The starting design is a 115-residue nanobody (VHH) modelled against an EfeO-type cupredoxin-like domain-containing protein from Pseudomonadota. It sits across several target loops and an adjoining stretch of strand. Every structure and binding outcome here is computed rather than measured.

Target sequence: MKLSLIAATLLLSMTGTAVARDLSTFTLVVKNHVYQPDELKVPAGTKFKLIVRNEDPTPEEFESTDFNREKIVLPNSSITVYVGPLRAGSYGFFGDFHQATAQGRLIAE

Starting nanobody: QLQLVESGGGLVQAGGSMRLSCAASRNIDYYIMGWHRQAPGKQRELVATIFQFAADYADSVKGRFTISRDNTKNTVYLQMNSLKVEDTAVYYCAATSIFRARMYWGQGTQVTVSS

A model of the two together, with the target as the first chain:
């Protein structure tokens, strides 16, 4: 009497995979309608990842005219924003729904 | 294309109440709905927002204004109590898509608060 156990193994082939670079990753948090930190040092001249976490129960819009980004962050959620390359300098961002309090800058250096 | 139509504005005495309505041409579940106002010679300012059941207010109207929505009618309301002369403005309904951060505006309704 032969017992045949067929184990299906899913093999994921990665042929032709492009070389991916790990990007520097930075985190901003909005809480009580305030971005923290309100000044964030980032690398000049290279692309990086910015995680924006909304800890408020209301939505916010992460926005910058200086580096041309505009994204909604739902309550208690996070988004990923890719930024750069930036020349050395200071770049403003704000929360469109709470502009009086939700303000900050990226300092590229 | 989302269309928004405001109604309910008019003349009211200081201390009075008024309710504005904003009817949307389609389901509003995926929009952050809001009221803005623009007084003569001033910049348009955000008054209140609502997303699902979470409401937020400008400091100048907290405790006097209430934003709400009717889930069955695609309609958002602004209940305005204890009205002041400085509340005189054109009130605009606005909708922001949660997917694209794109904003849609109504034509506005005039609210005039007389002393």
């Amino acid at each position: 009497m032969k017992l045949s156990l067929i184990a299906a193994t899913l093999l994921l082939s990665m042929t032709g995979t492009a070389v991916a670079r790990d990007l520097s990753t930075f985190t901003l948090v909005v809480k009580n309608h305030v971005y923290q930190p309100d000044e964030l040092k980032v690398p000049a001249g290279t692309k990086f990842k910015l995680i924006v976490r909304n800890e408020d129960p209301t939505p916010e819009e992460f926005e910058s005219t200086d580096f041309n980004r505009e994204k909604i962050v739902l309550p208690n959620s996070s988004i990923t924003v890719y930024v750069g390359p930036l020349r050395a300098g200071s770049y403003g961002f704000f929360g469109d729904f709470h502009q009086a309090t939700a303000q900050g800058r990226l300092i590229a250096e | 294309q989302l269309q928004l139509v405001e109604s309910g504005g008019g003349l009211v005495q200081a201390g009075g109440s008024m309710r504005l309505s904003c009817a949307a041409s389609r389901n509003i579940d995926y929009y952050i709905m809001g009221w803005h106002r623009q007084a003569p010679g001033k910049q348009r300012e955000l008054v209140a927002t609502i997303f699902q059941f979470a409401a937020d207010y400008a400091d100048s109207v907290k405790g006097r204004f209430t934003i709400s929505r009717d889930n069955t009618k695609n309609t958002v309301y602004l209940q305005m109590n204890s009205l002041k002369v400085e509340d005189t403005a054109v009130y605009y309904c606005a909708a922001t898509s949660i997917f694209r951060a794109r904003m849609y505006w109504g034509q506005g309704t005039q609210v005039t608060v007389s002393s």

Numbering is sequential along each chain, with no antibody scheme applied, and all mutations are in the binder. Binder I32 in CDR1 rests against target P59, I72 and F97, and binder L46 and T96 also meet that phenylalanine. In CDR2, F51 covers target P59, L74 and P75, while D56 lies against target T58 and hydrogen bonds to target H33 and H98. In CDR3, I98 touches target L74, and A101 touches target E70 and I72. Each candidate is made from the best design so far, called the template, and compared with it.

## Candidate 1: M103K

M103K replaces a CDR3 methionine that has no lasting contact with the target. Relative to the template, predicted binding improves. The lysine forms a salt bridge with target D96, so the gain probably comes from giving an idle position a charged partner. M103K is carried forward.

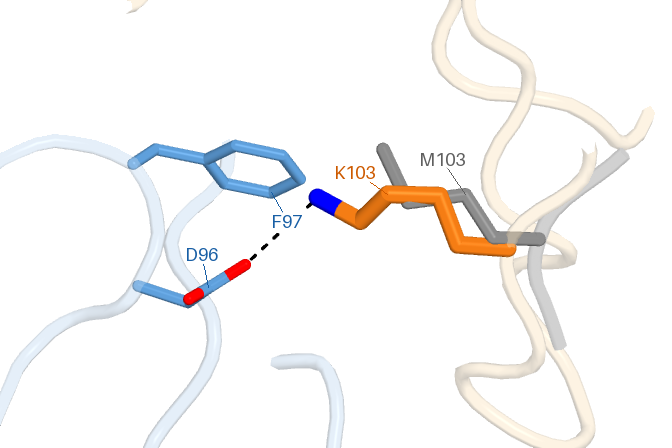
M103K near target D96 and F97, with the old side chain in gray, the new one in orange and target residues in blue. Here and below, any dashes link polar atoms that lie close in one sampled model; the description keeps to bonds found in a majority of the models.

## Candidate 2: D56L

D56L puts leucine in place of the CDR2 aspartate that hydrogen bonds to target H33 and H98 and touches T58. Modelled binding trails that of the template by a wide margin. The variant cannot be placed reliably on the target. Leucine's side chain cannot hydrogen bond, which likely makes it a poor neighbour for the histidines. D56 stays.

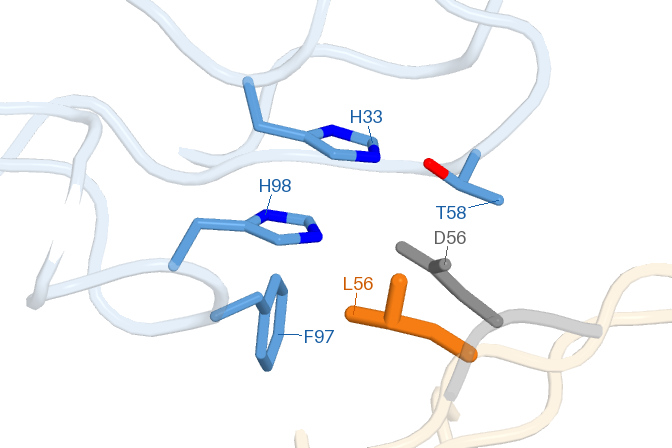
D56L with target H33, T58, F97 and H98.

## Candidate 3: F51W and K103R

F51W enlarges the CDR2 ring lying against target P59 and L74, while K103R replaces the lysine paired with target D96. According to the prediction, the pair makes the binder better at holding the target. W51 covers target P75 as well as P59 and L74, and R103 bridges to both target E61 and D96. The broader ring and the guanidinium group may each help, but their effects cannot be separated. Both enter the template.

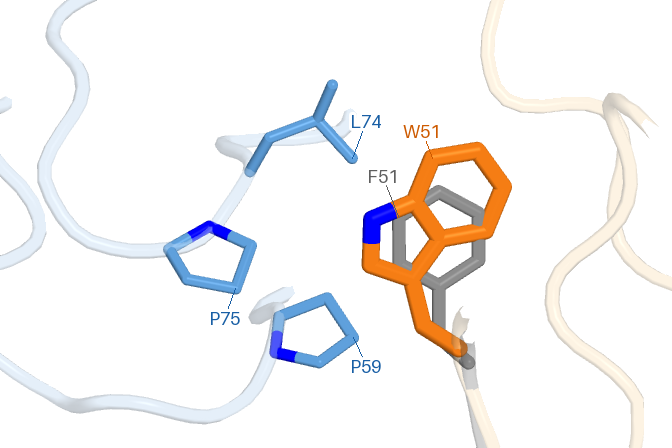
F51W with target P59, L74 and P75.

## Candidate 4: A101R

A101R introduces a long, positive side chain where the CDR3 alanine meets target E70 and I72. The likely effect is that binding gets much weaker. Arginine forms a salt bridge with target E70, and binder D56 gains a hydrogen bond to target T58, but position 101 loses its contact with I72. The new polar bonds apparently cannot replace a small residue's close fit against the strand. A101 stays.

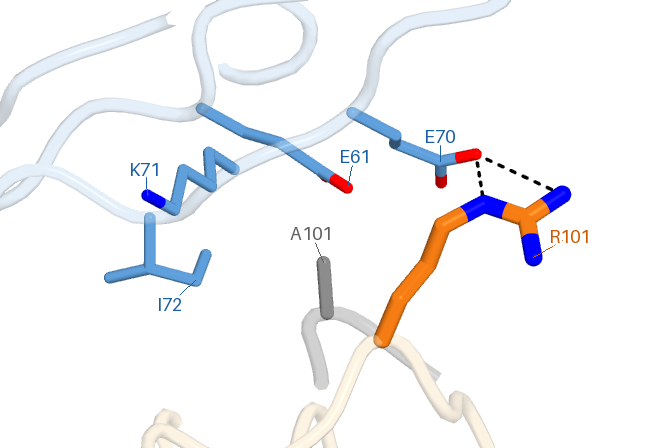
A101R with target E61, E70, K71 and I72.

## Candidate 5: I32A

I32A shortens the CDR1 side chain nestled among target P59, I72 and F97. The result is predicted to be a far looser binder than the template. No dependable bound arrangement emerges. A methyl group probably leaves the space between these nonpolar residues unfilled, and the mutation is dropped.

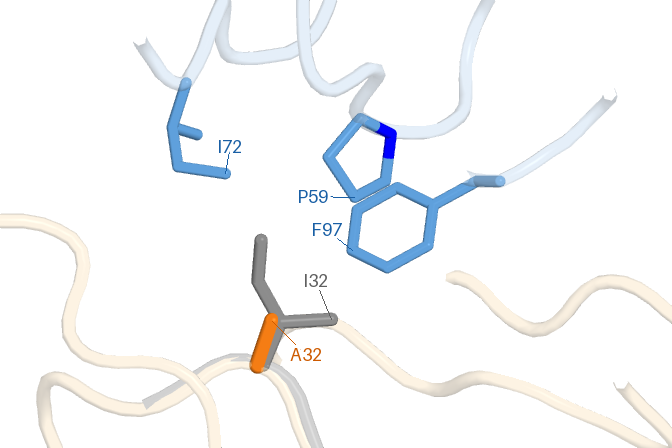
I32A laid onto the earlier design's pose, with target P59, I72 and F97.

## Candidate 6: I32W

I32W places a large aromatic ring where isoleucine contacts target P59, I72 and F97. Computed binding deteriorates sharply against the template. The modelled complex is too uncertain to assign contacts. Tryptophan may simply be too bulky here, which would make shape as important as hydrophobicity. The template keeps I32.

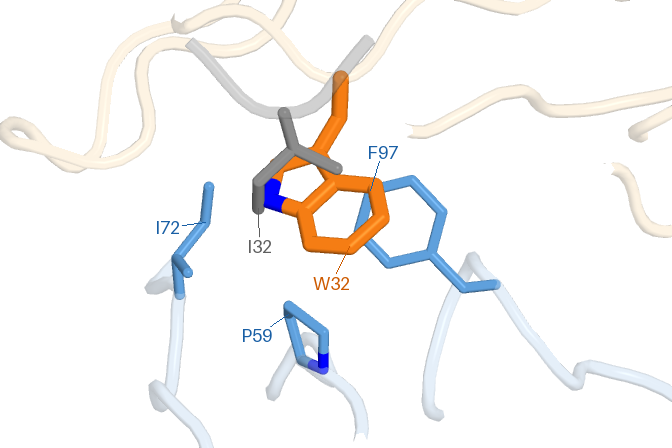
I32W with target P59, I72 and F97.

## Candidate 7: A101I

A101I swaps the alanine beside target E70 and I72 for a branched, nonpolar residue. Predicted binding falls behind that of the template. Isoleucine keeps both contacts and adds target K71, so the contacts alone do not explain the loss. Its bulk might hold CDR3 a little off the strand. The mutation is not kept.

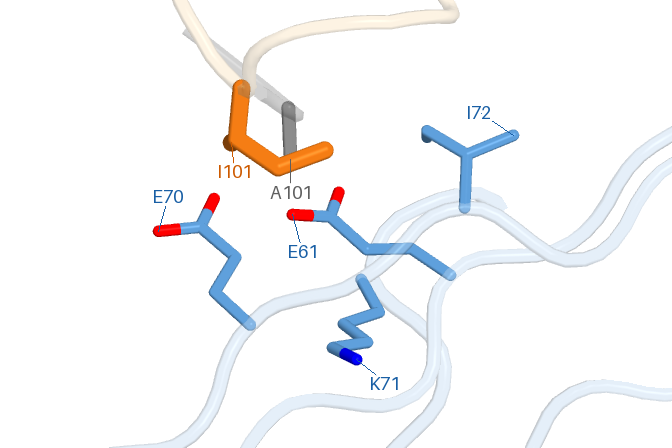
A101I with target E61, E70, K71 and I72.

## Candidate 8: W51N

W51N exchanges the CDR2 ring covering target P59, L74 and P75 for a small amide. In the prediction, the binder becomes far worse at holding the target. Its position on the target is left unresolved. Prolines and leucine pair well with a flat aromatic face, which asparagine presumably cannot replace. W51 stays.

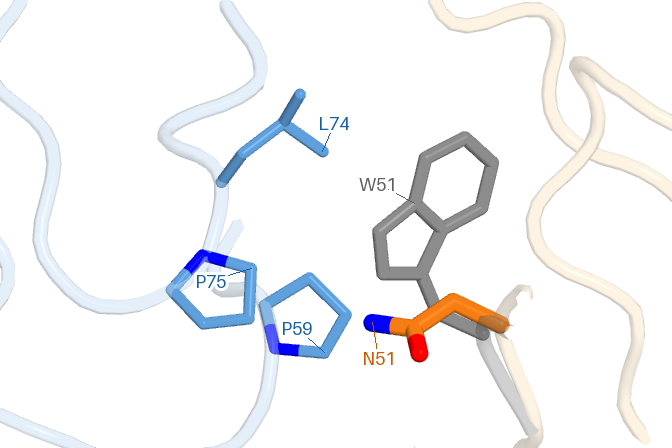
W51N laid onto the earlier design's pose, with target P59, L74 and P75.

## Candidate 9: A101K

A101K brings a flexible, positive side chain to the position touching target E70 and I72. The expected effect is much weaker binding. Lysine touches E70 without forming a salt bridge and gives up I72. As with arginine, a long side chain seems a poor fit despite the nearby acid. The template is unchanged.

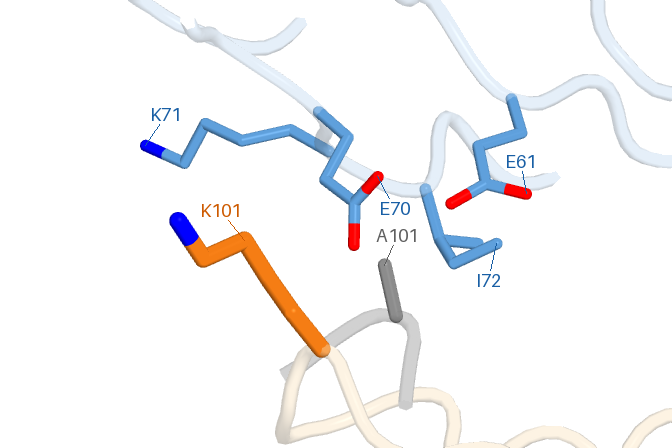
A101K with target E61, E70, K71 and I72.

## Candidate 10: A101N

A101N substitutes a compact polar residue for the alanine against target E70 and I72. The resulting nanobody is modelled as a looser binder than the template. Asparagine stays against E70 and hydrogen bonds to its backbone, but no longer meets I72. The penalty is milder than with arginine or lysine, perhaps because a shorter, neutral side chain is easier to accommodate. Alanine is retained.

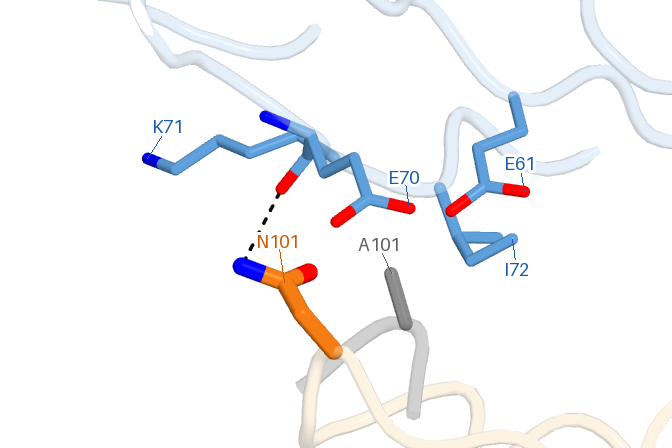
A101N with target E61, E70, K71 and I72.

## Candidate 11: R100T

R100T replaces a CDR3 arginine that makes no consistent contact with the target. Compared with the template, predicted binding improves. Threonine only grazes target E70, so direct contacts do not account for the gain. A shorter, branched residue might help the loop hold its bound shape. R100T joins the template.

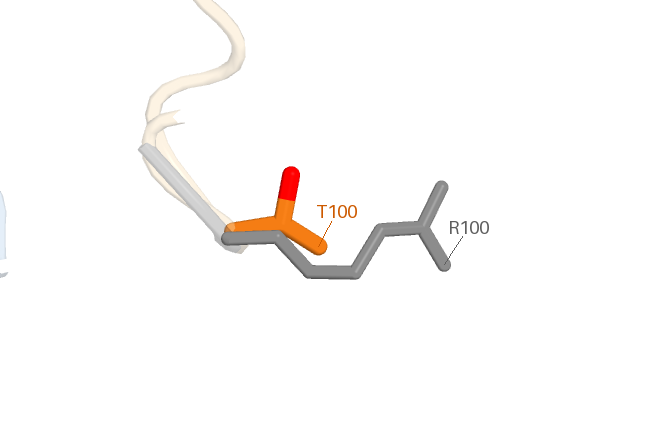
R100T, with no target residue close enough to be drawn.

## Candidate 12: D56Q

D56Q lengthens and neutralizes the CDR2 aspartate, which in this template touches target T58 and hydrogen bonds to target H98. Computed binding trails that of the template. Glutamine preserves both interactions and adds a hydrogen bond to T58, leaving the decline unexplained by contacts. Aspartate's charge or shorter reach may matter, while retained polarity could be why glutamine costs less than leucine. D56 stays.

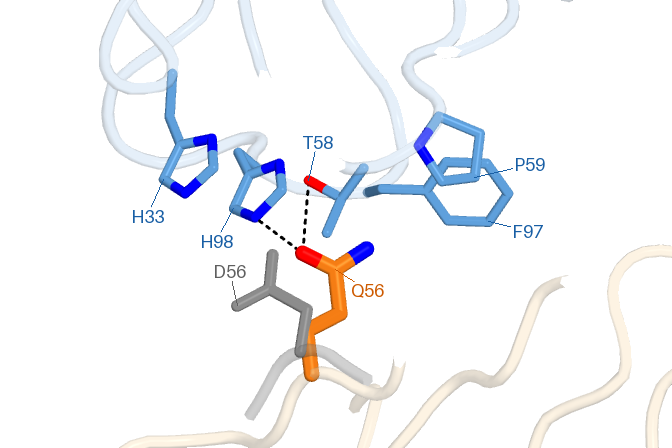
D56Q with target H33, T58, P59, F97 and H98.

## Candidate 13: I32T

I32T puts a smaller, polar residue with similar branching among target P59, I72 and F97. According to the prediction, it makes the binder much worse at holding the target. The variant settles into no trustworthy pose. Threonine likely underfills the site and brings a hydroxyl into nonpolar surroundings. It is not carried forward.

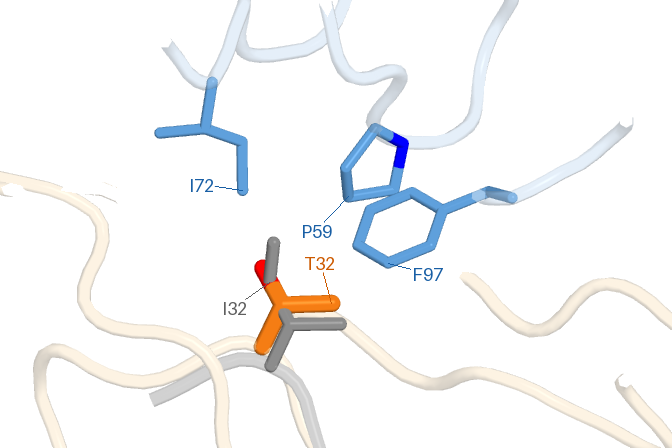
I32T with target P59, I72 and F97.

## Candidate 14: T49K

T49K changes a CDR2 threonine that leans against target F97. The predicted effect is that binding gets far weaker. Lysine still touches F97 and forms a salt bridge with target D96, but binder T96 loses contact with target I72. The long side chain may shift the interface in reaching an acid that binder R103 already engages in the template. T49 stays.

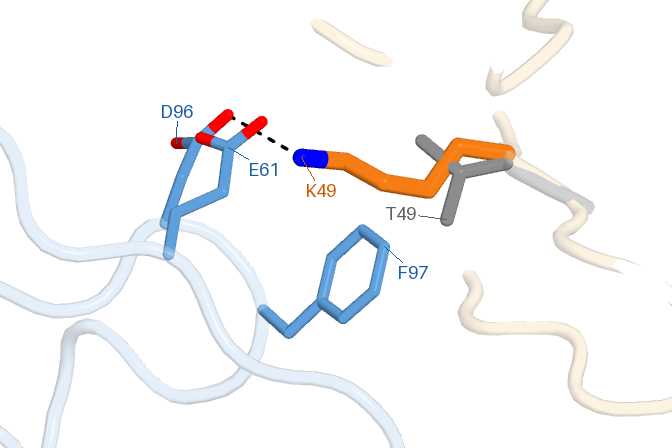
T49K with target E61, D96 and F97, the old binder laid onto the new pose.

## Candidate 15: A55L

A55L enlarges a CDR2 alanine that only brushes target T58. The result is computed to be about as tight a binder as the template. Leucine makes the same marginal contact, suggesting that its extra carbons find little target surface to cover. The template keeps alanine.

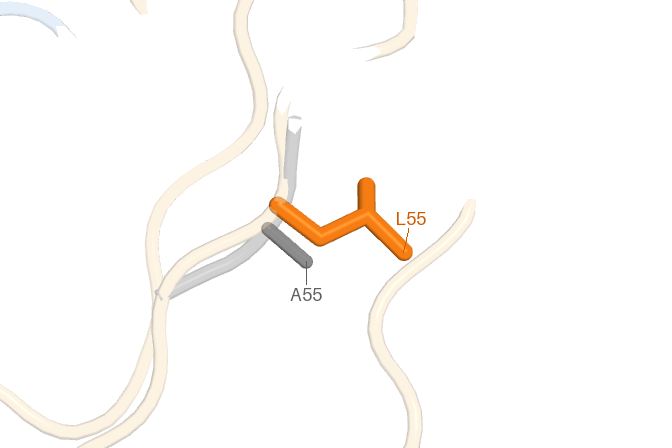
A55L, with no target residue near enough to be drawn.

## Candidate 16: I32L

I32L moves a branch of the side chain that meets target P59, I72 and F97, without changing its size. Relative to the template, modelled binding deteriorates greatly. Leucine keeps P59 and F97 but misses I72, and binder T49 comes away from target F97. Together with the other substitutions here, this suggests a site that depends on isoleucine's particular shape. I32 stays.

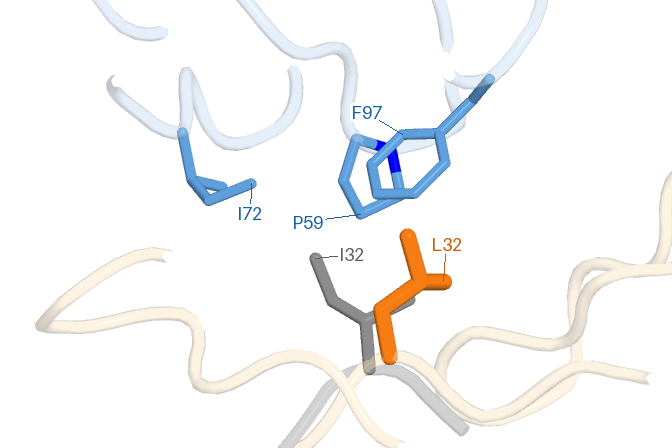
I32L with target P59, I72 and F97.

## Candidate 17: I98F

I98F sets an aromatic ring where the CDR3 isoleucine rests on target L74. Predicted binding falls far short of the template's. Phenylalanine reaches target I72 as well as L74, while binder T96 loses its own contact with I72. The ring may crowd its neighbour and disturb the seating of the loop. The mutation is dropped.

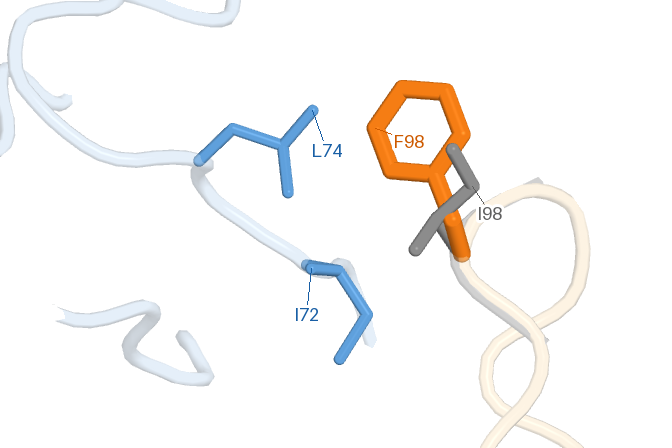
I98F with target I72 and L74.

## Candidate 18: I98L

I98L replaces the same isoleucine, against target L74, with its isomer. The prediction makes this binder worse at holding the target. Leucine maintains the L74 contact, yet binder T96 again parts from target I72. Isoleucine's branching near the backbone may support the local fit, which leucine disturbs less than phenylalanine does. I98 is retained.

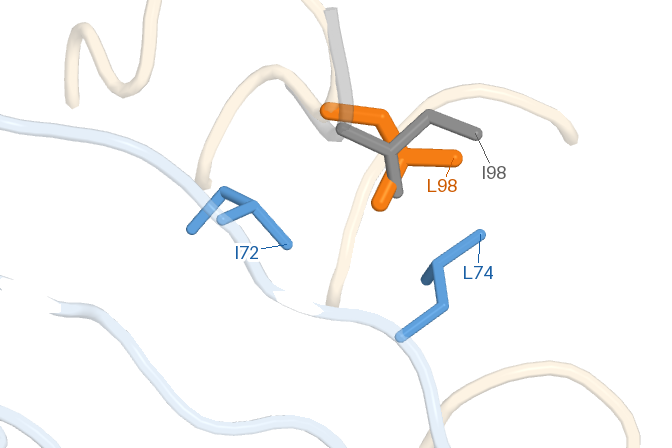
I98L with target I72 and L74.

## Candidate 19: S97N

S97N alters a CDR3 serine in only glancing contact with target I72. Binding is expected to get neither appreciably stronger nor weaker. Asparagine remains just as peripheral, so neither side chain appears to contribute much. The template keeps serine.

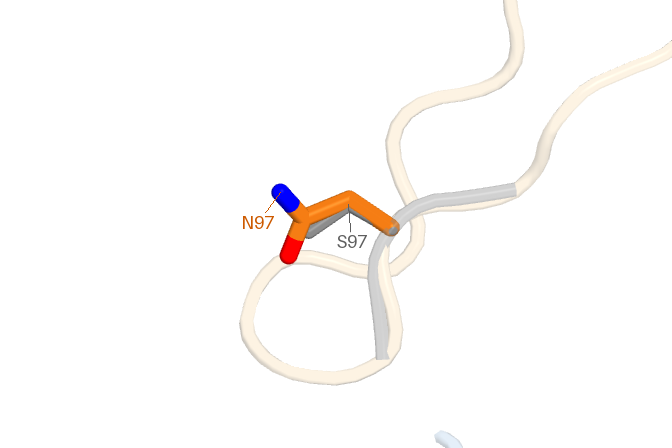
S97N, with no target residue close enough to be drawn.

## The best design and what the target favors

The best design overall is candidate 11, which differs from the start by F51W, R100T and M103R. Its modelled interface is confident, and its predicted binding is far better than that of the starting nanobody.

Final sequence: QLQLVESGGGLVQAGGSMRLSCAASRNIDYYIMGWHRQAPGKQRELVATIWQFAADYADSVKGRFTISRDNTKNTVYLQMNSLKVEDTAVYYCAATSIFTARRYWGQGTQVTVSS

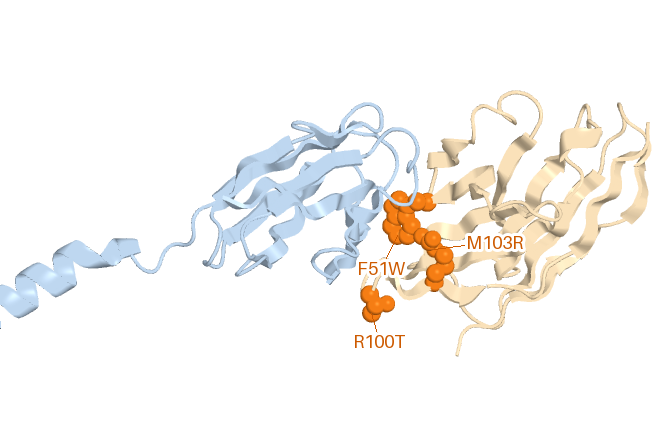
The whole final complex, with the target in pale blue, the binder in pale orange and the side chains that differ from the start as orange spheres.

The predictions favor a closely fitted nonpolar centre over target P59, I72, L74, P75 and F97. Binder position 32 does best with isoleucine, as smaller, larger, polar and differently branched replacements all fare much worse. Position 51 suits a broad aromatic ring, position 98 prefers isoleucine, and position 101 prefers alanine against the strand. Binder L46, T49 and T96 complete the packing around target F97, although L46 and T96 are untested by mutation.

Around that centre, the predictions favor aspartate at binder position 56, next to target H98, and a positive residue at 103, where arginine reaches target E61 and D96. Threonine is preferred to arginine at binder position 100 for reasons the contacts leave open, while positions 55 and 97 each tolerate the one change tried.

The models argue against extra bulk at binder positions 32, 98 and 101, a small polar residue at 51, a nonpolar one at 56, and long positive side chains at 49 or 101. A new salt bridge is predicted to help when it comes from an otherwise idle position, but not when it costs the binder part of its fit against target I72.